Client: What surface of the target does this binder cover?

Consultant: The target is a HIT domain-containing protein, and the nanobody covers a strand, a helix end and adjoining loops, where hydrophobic side chains lie among lysines and glutamates. All structures and binding changes here are computed from modelled interfaces rather than measured.

Client: The target sequence is: MSKPGATAEANRQDPKDTIFAKIVAGQIPCKKVYEDDLCLVFDDIAPCAPVHCLIIPKKPIGGVSDLDGEEHKKILGHMMVTIPKVAEIKGIDGYRLVINEGVHGCQSVRWLHIHIIGGKQLSWPPGCNV

The starting nanobody is: QVKLEESGGGSVQTGGSLRLTCAASGRTDSINNMGWFRQAPGKEREFVSGITRRGTPFGYADSVKGRFTISRDNAKNTVDLQMNSLKPEDTAIYYCAAATAGKYPYEPEGYDYWGQGTQVTVSS

Folding the sequences together gives this model.
């Protein structure tokens, strides 16, 4: 089942025009979990688990397919090492990370985000209904 | 079931240092995040800094970044706030807070237990 809003048009949107651009700019509020110079972490408004938050870069990156060069390597590496700190803040032991890419991956906002999902025993197989 | 008691407040001149200590007692095994908030006269209580159960600091308010350091000793059930290079703007009642869950870690509503507060006064 495809996600509402995960359209080809949504996935062509300039990252700077997305709702996540507005959240990073402080124009729209979020329930912040963690923030530093490179990334922002906040609760998903439609959680699928007891803990469901998103980690996003502060620079506009549309998705995994747009990653390129040393600057993006530094940002993504930083985001990955930040995730254990987020897990400590949320008090969870074990979690699943999900990145949706493009229409078939159910990406509805064209600003790179990693879902951090946990707070309960998660089901097998890993998160894909195929 | 958790009691928090702050100590170490007082008066100091601009540029001085103070170390605040928060001692937790009771059901301390239920505590996750702990933090410091402050409330200046006529203002709302604001987040200063937080620390996870494992002792990882998170979030320093921009106004204190680089000057304040939070630390935690789970063996003693204490959380400290080392405050250096104090400014008159740091004058406030400082409150220790503890949370049993990890939601809203930067907001007072995320914390279940509070100390009585300790006054810090920084004179010009």
């Amino acid at each position: 089942m495809s996600k509402p809003g995960a359209t080809a048009e949504a996935n062509r949107q300039d990252p700077k025009d997305t709702i996540f651009a507005k959240i990073v700019a402080g124009q729209i509020p979020c329930k912040k979990v963690y923030e530093d110079d490179l990334c922002l972490v906040f609760d998903d408004i439609a959680p699928c688990a007891p803990v469901h938050c998103l980690i996003i870069p502060k620079k506009p990156i549309g998705g995994v397919s747009d990653l390129d060069g040393e600057e993006h390597k530094k940002i993504l590496g930083h985001m990955m090492v930040t995730i254990p700190k987020v897990a400590e803040i949320k008090g969870i032991d074990g979690y699943r990370l999900v990145i949706n890419e493009g229409v078939h991956g159910c990406q509805s906002v064209r600003w790179l985000h990693i879902h951090i999902i946990g707070g309960k025993q998660l089901s097998w197989p890993p998160g894909c209904n195929v | 079931q958790v009691k928090l008691e702050e100590s170490g407040g007082g008066s100091v001149q601009t540029g001085g240092s103070l170390r605040l200590t928060c001692a937790a007692s009771g059901r301390t095994d239920s505590i996750n995040n702990m933090g410091w908030f402050r409330q200046a006269p006529g203002k709302e209580r604001e987040f200063v800094s937080g620390i996870t159960r494992r002792g990882t600091p998170f979030g320093y308010a921009d106004s204190v970044k680089g000057r304040f350091t939070i630390s935690r000793d789970n063996a003693k059930n204490t959380v400290d706030l080392q405050m250096n290079s104090l400014k008159p703007e740091d004058t406030a009642i400082y409150y220790c807070a503890a949370a049993t869950a990890g939601k809203y870690p930067y907001e007072p509503e995320g914390y279940d237990y509070w100390g009585q507060g300790t006054q810090v006064t920084v004179s010009s």

Numbering runs sequentially along each chain, with no antibody scheme. What do the binder replacements Arg54Thr and Tyr104Asp do?

Consultant: The pair is predicted to be very damaging. Arg54 in CDR2 rests against target Glu88, and Tyr104 in CDR3 against target Lys31. The variant has no reliable placement, and neither replacement can be blamed individually.

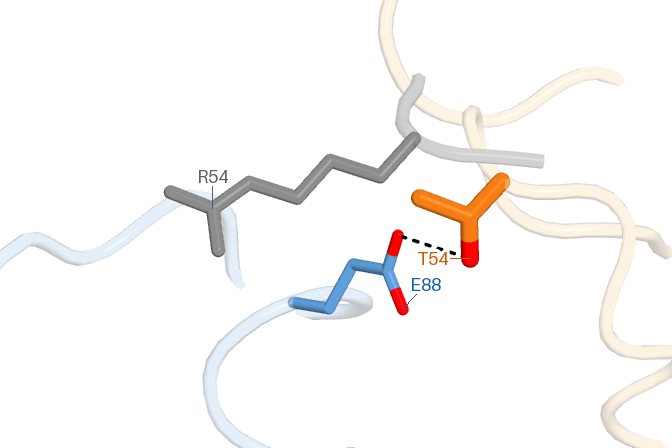
Arg54Thr beside target Glu88, with the old side chain gray, the new one orange and the target blue. In every panel, a dashed line is a polar contact in that particular model; the text follows the consensus of the predictions, so the two can differ.

Client: What about Asn32Leu in CDR1?

Consultant: It brings a large predicted gain and becomes the incumbent, the design to beat. Asparagine hydrogen-bonds to the backbone of target Ile89, whereas leucine lies against target Gly91, whose exposed backbone may suit a nonpolar cover. Binder Tyr106 also gains a hydrogen bond to the backbone of target Glu35.

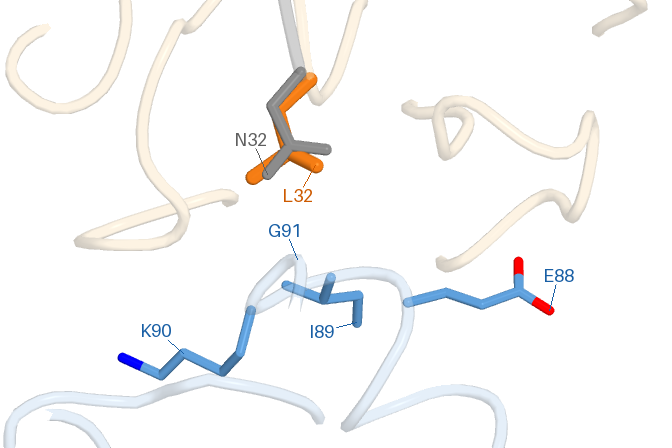
Asn32Leu with target Glu88, Ile89, Lys90 and Gly91.

Client: And Asn33Gly with Thr56Arg?

Consultant: Predicted affinity is far lower. In the incumbent, Asn33 hydrogen-bonds to the backbone of target Ile89, while Thr56 touches target Lys85 and hydrogen-bonds to target Glu88. Disturbing both may explain why the variant finds no convincing fit.

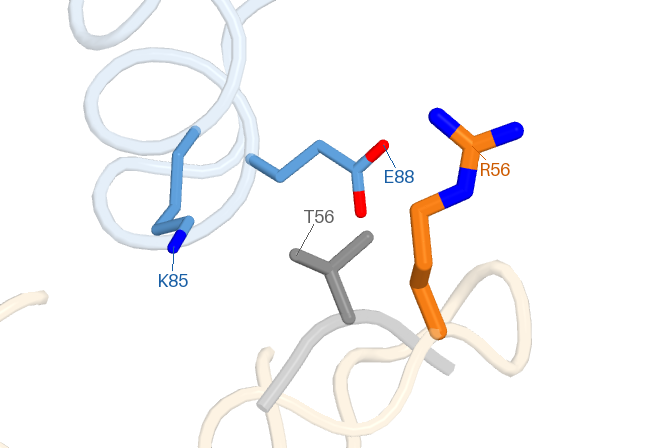
Thr56Arg with target Lys85 and Glu88.

Client: How does Thr52Arg with Gly102Ser fare?

Consultant: The predicted effect is strongly negative. Thr52 hydrogen-bonds to target Glu88 and nestles against it and Ile89; Gly102 only grazes target Ile89 and Lys90. The new contacts are uncertain, though arginine may be too bulky here.

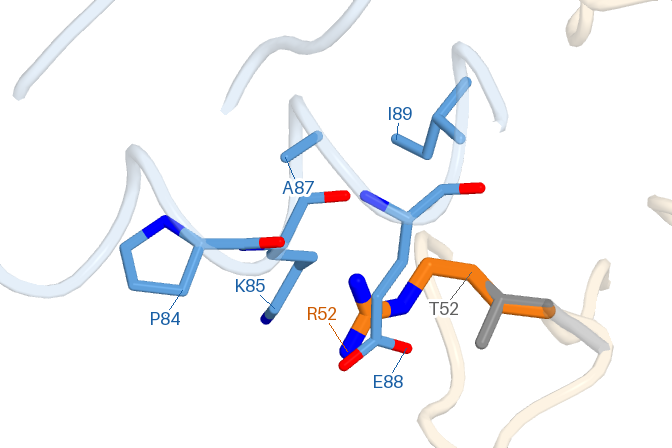
Thr52Arg overlaid on the earlier pose, near target Lys85, Glu88 and Ile89.

Client: What happens with Leu32Val?

Consultant: It is expected to hurt badly. Leucine's contact with target Gly91 dwindles to a light brush along target residues 88 to 91, and binder Tyr106 loses its bond to target Glu35. Valine is also hydrophobic, but probably too short.

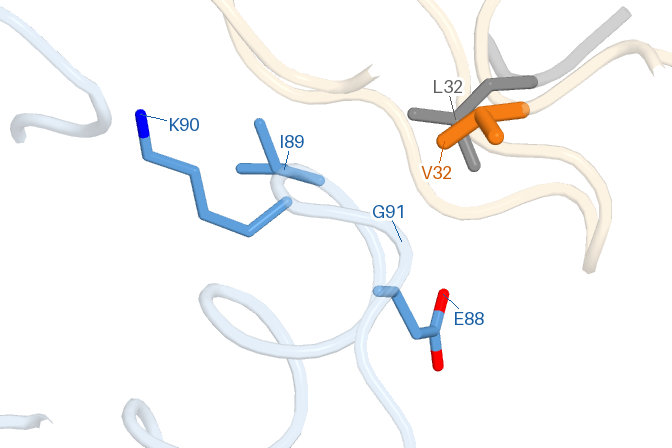
Leu32Val with target Glu88 through Gly91.

Client: And Phe58Leu in CDR2?

Consultant: That is predicted to be tolerated, with no real change, so Phe58 stays. Both side chains meet target Ile89, but the binder shifts. Its Tyr104 gains contacts with target Lys32 and Val33, while its Leu32, Thr52 and Thr56 lose packing against target Gly91, Ile89 and Lys85, respectively. These changes may cancel.

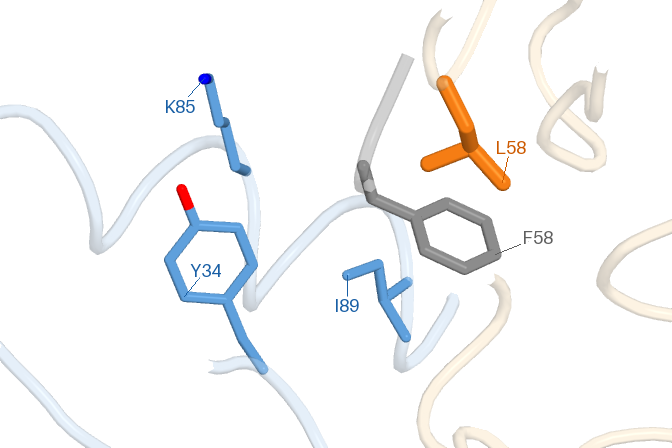
Phe58Leu with target Tyr34, Lys85 and Ile89.

Client: What does Thr52Ser do?

Consultant: It gives a predicted loss. Serine keeps the hydrogen bond and packing with target Glu88 but no longer reaches target Ile89, suggesting that threonine's methyl group matters.

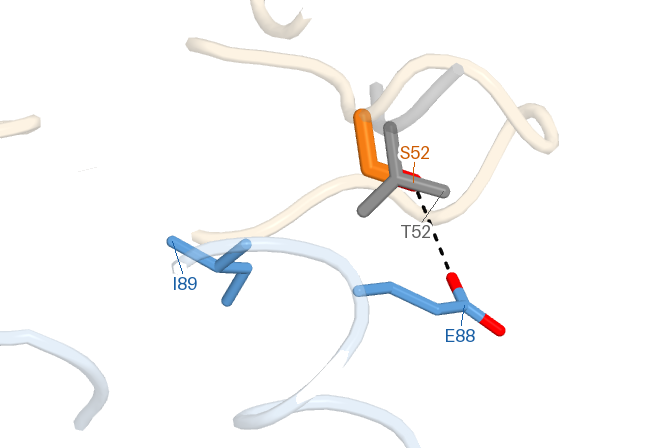
Thr52Ser with target Glu88 and Ile89.

Client: How about Asn33Trp?

Consultant: It is predicted to be severely damaging. The small amide that bonds to the backbone of target Ile89 becomes a large ring system, which probably cannot fit, and no dependable binding arrangement emerges.

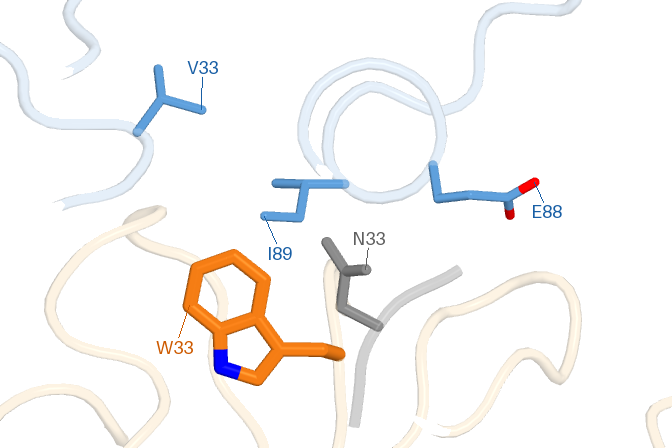
Asn33Trp with target Val33, Glu88 and Ile89.

Client: And Thr52Arg paired with Pro57Ser?

Consultant: The predicted loss is large, and the variant's position is unresolved. Pro57 only skims target Lys85, whereas Thr52 engages target Glu88 and Ile89. Both arginine variants at 52 fare poorly, which is suggestive, but neither isolates that replacement.

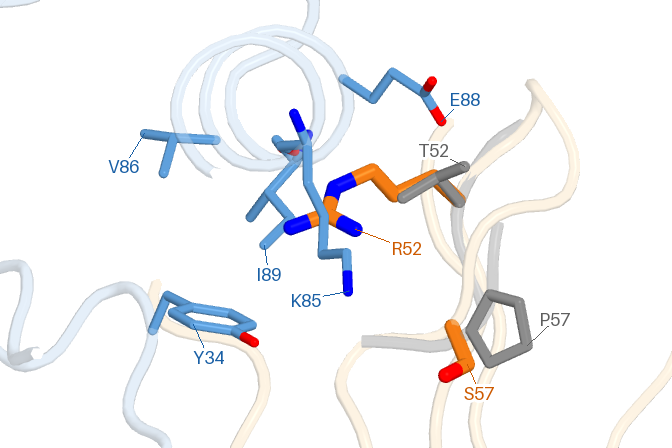
Thr52Arg and Pro57Ser overlaid on the earlier pose, near target Lys85, Glu88 and Ile89.

Client: What about Arg54Lys with Tyr104Gly?

Consultant: Predicted affinity is higher, and this variant becomes the incumbent. Lysine lies against target Glu88 as arginine does, keeping a positive charge near the acid. Glycine gives up tyrosine's contact with target Lys31 and just brushes target Lys32. The contacts do not explain the gain, and neither replacement earns sole credit.

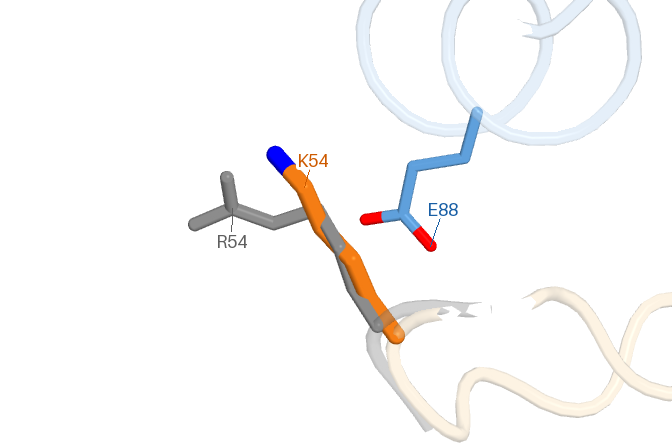
Arg54Lys beside target Glu88.

Client: From there, what does Gly104Glu do?

Consultant: The predicted effect is neutral, so glycine stays. Glutamate settles against target Lys31, where glycine merely grazes target Lys32. Despite the opposite charges, this contact seems to add little.

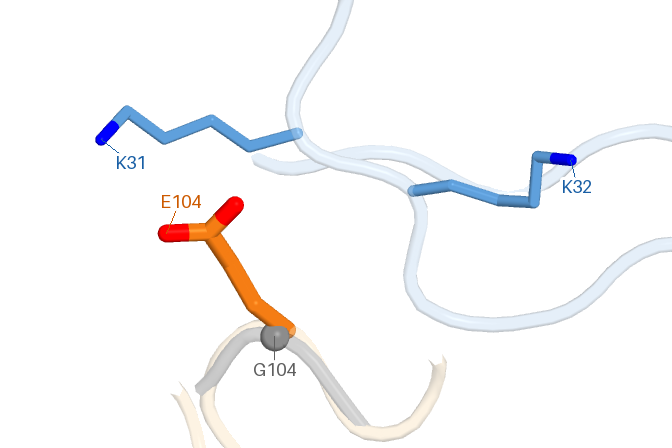
Gly104Glu with target Lys31 and Lys32.

Client: And Asn33Lys?

Consultant: It is expected to hurt greatly. The incumbent's Asn33 both touches target Ile89 and bonds to its backbone, while the lysine variant cannot be placed reliably. Lysine can donate hydrogen bonds too, so its length or charge may be the obstacle.

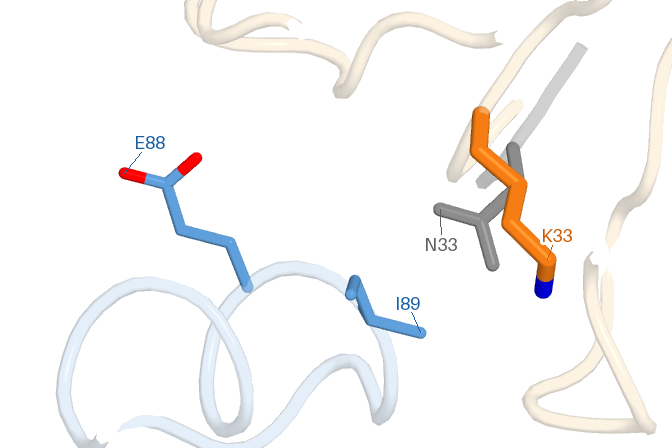
Asn33Lys with target Glu88 and Ile89.

Client: What does Thr56Arg do alone?

Consultant: Predicted affinity is lower. Arginine still touches target Lys85, and exchanges threonine's hydrogen bond to target Glu88 for packing and a salt bridge. That bridge may not repay the cost of restraining a long side chain next to a positive lysine.

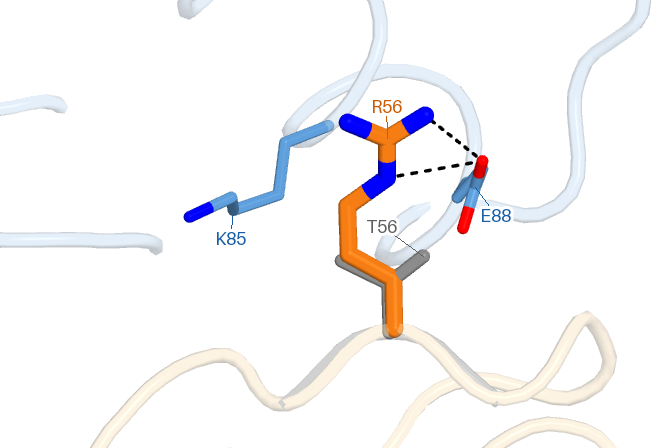
Thr56Arg beside target Lys85 and Glu88.

Client: How does Pro105Gly in CDR3 fare?

Consultant: It produces a large predicted loss. Proline sits against target Val33 and Ile89, spanning strand and helix, and glycine hardly reaches either. Nearby backbone hydrogen bonds rearrange, and binder Thr56 loses contact with target Lys85. The ring probably supplies both hydrophobic surface and loop stiffness.

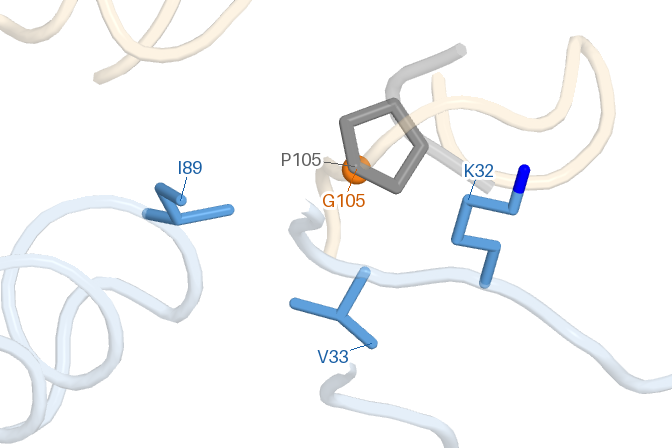
Pro105Gly with target Lys32, Val33 and Ile89.

Client: And Thr52Ser on the present incumbent?

Consultant: The predicted effect is again negative. The bond to target Glu88 survives and the contact with target Ile89 disappears, reinforcing the idea that a hydroxyl does only part of threonine's job.

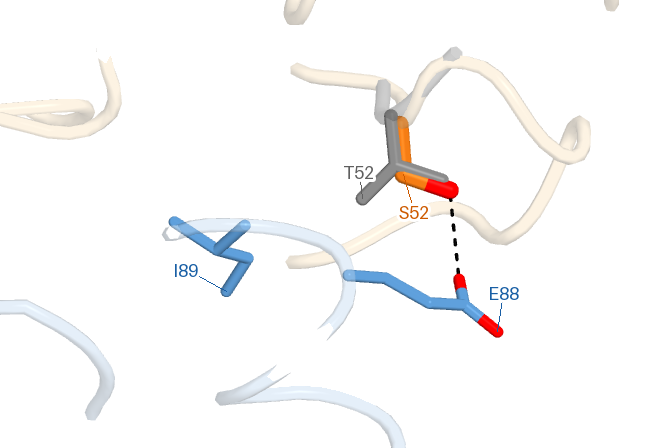
Thr52Ser beside target Glu88 and Ile89.

Client: What about Asn33Asp with Thr56Asp?

Consultant: Together they are predicted to be highly damaging, with no trustworthy arrangement to inspect. Aspartate cannot donate Asn33's hydrogen bond to the backbone of target Ile89, and at 56 it may repel threonine's partner, target Glu88. Either or both could be responsible.

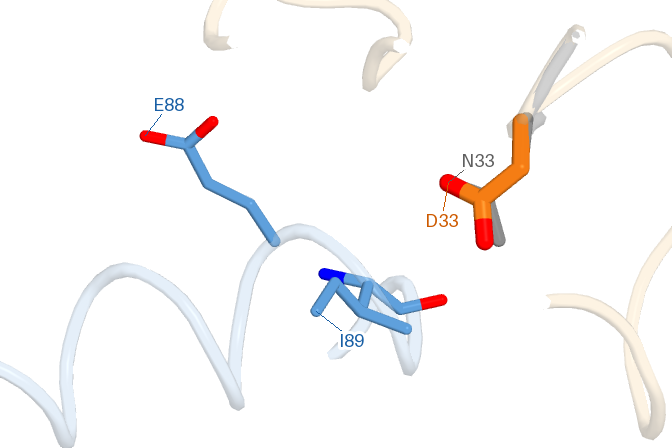
Asn33Asp overlaid on the earlier pose, near target Glu88 and Ile89.

Client: And Leu32Gln with Gly102Asp?

Consultant: Predicted affinity is much lower. Glutamine loses leucine's hold on target Gly91 and finds no lasting partner. Asp102 trades glycine's backbone hydrogen bond to target Lys90 for a salt bridge, and presses against target Ile89 and Lys90. Losing leucine is a plausible cause, given the valine result, but the effects cannot be separated.

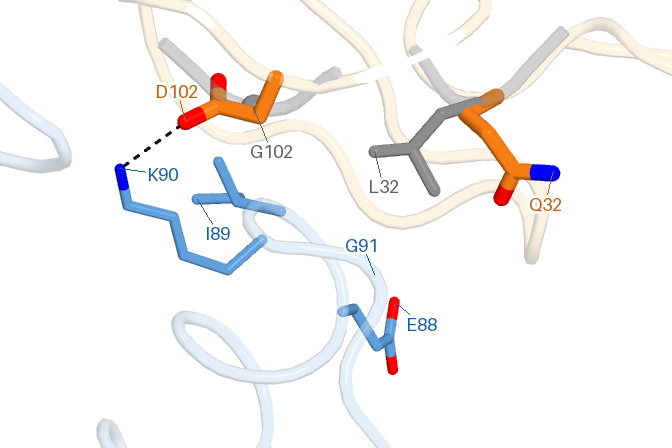
Gly102Asp and Leu32Gln with target Glu88 through Gly91.

Client: What does Tyr106Trp do?

Consultant: It is predicted to be advantageous and is carried forward. Tyrosine lies along target Lys32, Val33 and Tyr34 and bonds to the backbone of target Glu35. Tryptophan covers target Lys32, Val33 and Glu35 and bonds to the backbone of Val33, so its larger ring may suit this strand better. Binder Phe58 also gains a backbone-to-backbone bond with target Glu35, although the binder's framework residues Asp62 and Lys65 approach like charges, target Glu35 and Lys58 respectively.

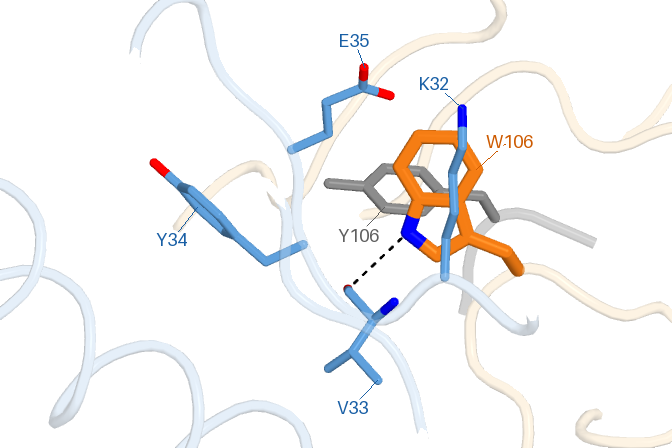
Tyr106Trp with target Lys32, Val33, Tyr34 and Glu35.

Client: Which design comes out best overall?

Consultant: The one carrying Asn32Leu, Arg54Lys, Tyr104Gly and Tyr106Trp, with a confidently modelled interface and a large predicted gain over the start. Its sequence is: QVKLEESGGGSVQTGGSLRLTCAASGRTDSILNMGWFRQAPGKEREFVSGITRKGTPFGYADSVKGRFTISRDNAKNTVDLQMNSLKPEDTAIYYCAAATAGKGPWEPEGYDYWGQGTQVTVSS

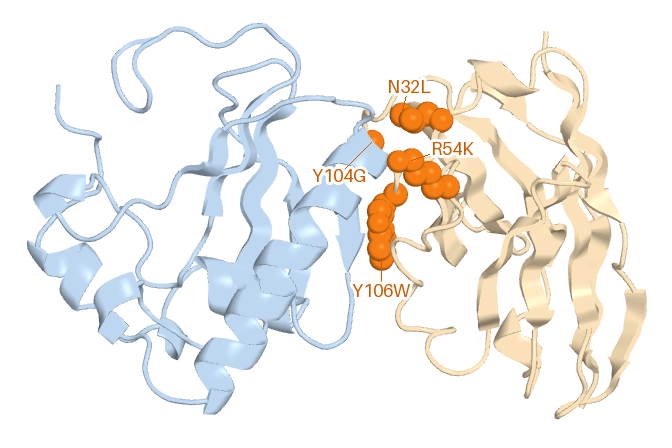
The final complex, with the target pale blue, the binder pale orange and side chains that differ from the start as orange spheres.

Client: So what does this target want from a binder?

Consultant: Around the target's helix end, the predictions favor closely fitted side chains. Binder position 32 prefers leucine, long enough to reach target Gly91, and 33 prefers asparagine, bonding to the backbone of target Ile89. Threonines at binder 52 and 56 hydrogen-bond to target Glu88, with lysine or arginine at 54 alongside.

Along the target's strand, they favor binder Pro105 between target Val33 and Ile89, and at binder 106 a large aromatic that can donate a hydrogen bond. Binder 58 accepts phenylalanine or leucine, and 104 accepts glycine or glutamate.

They argue against trimming the binder's Leu32, Thr52 or Pro105, putting bulky or charged residues at its position 33, and using arginine at 56 or, less certainly, 52. Both variants whose replacements form a new salt bridge show predicted losses, so the predictions favor preserving snug packing and existing hydrogen bonds over adding charge pairs.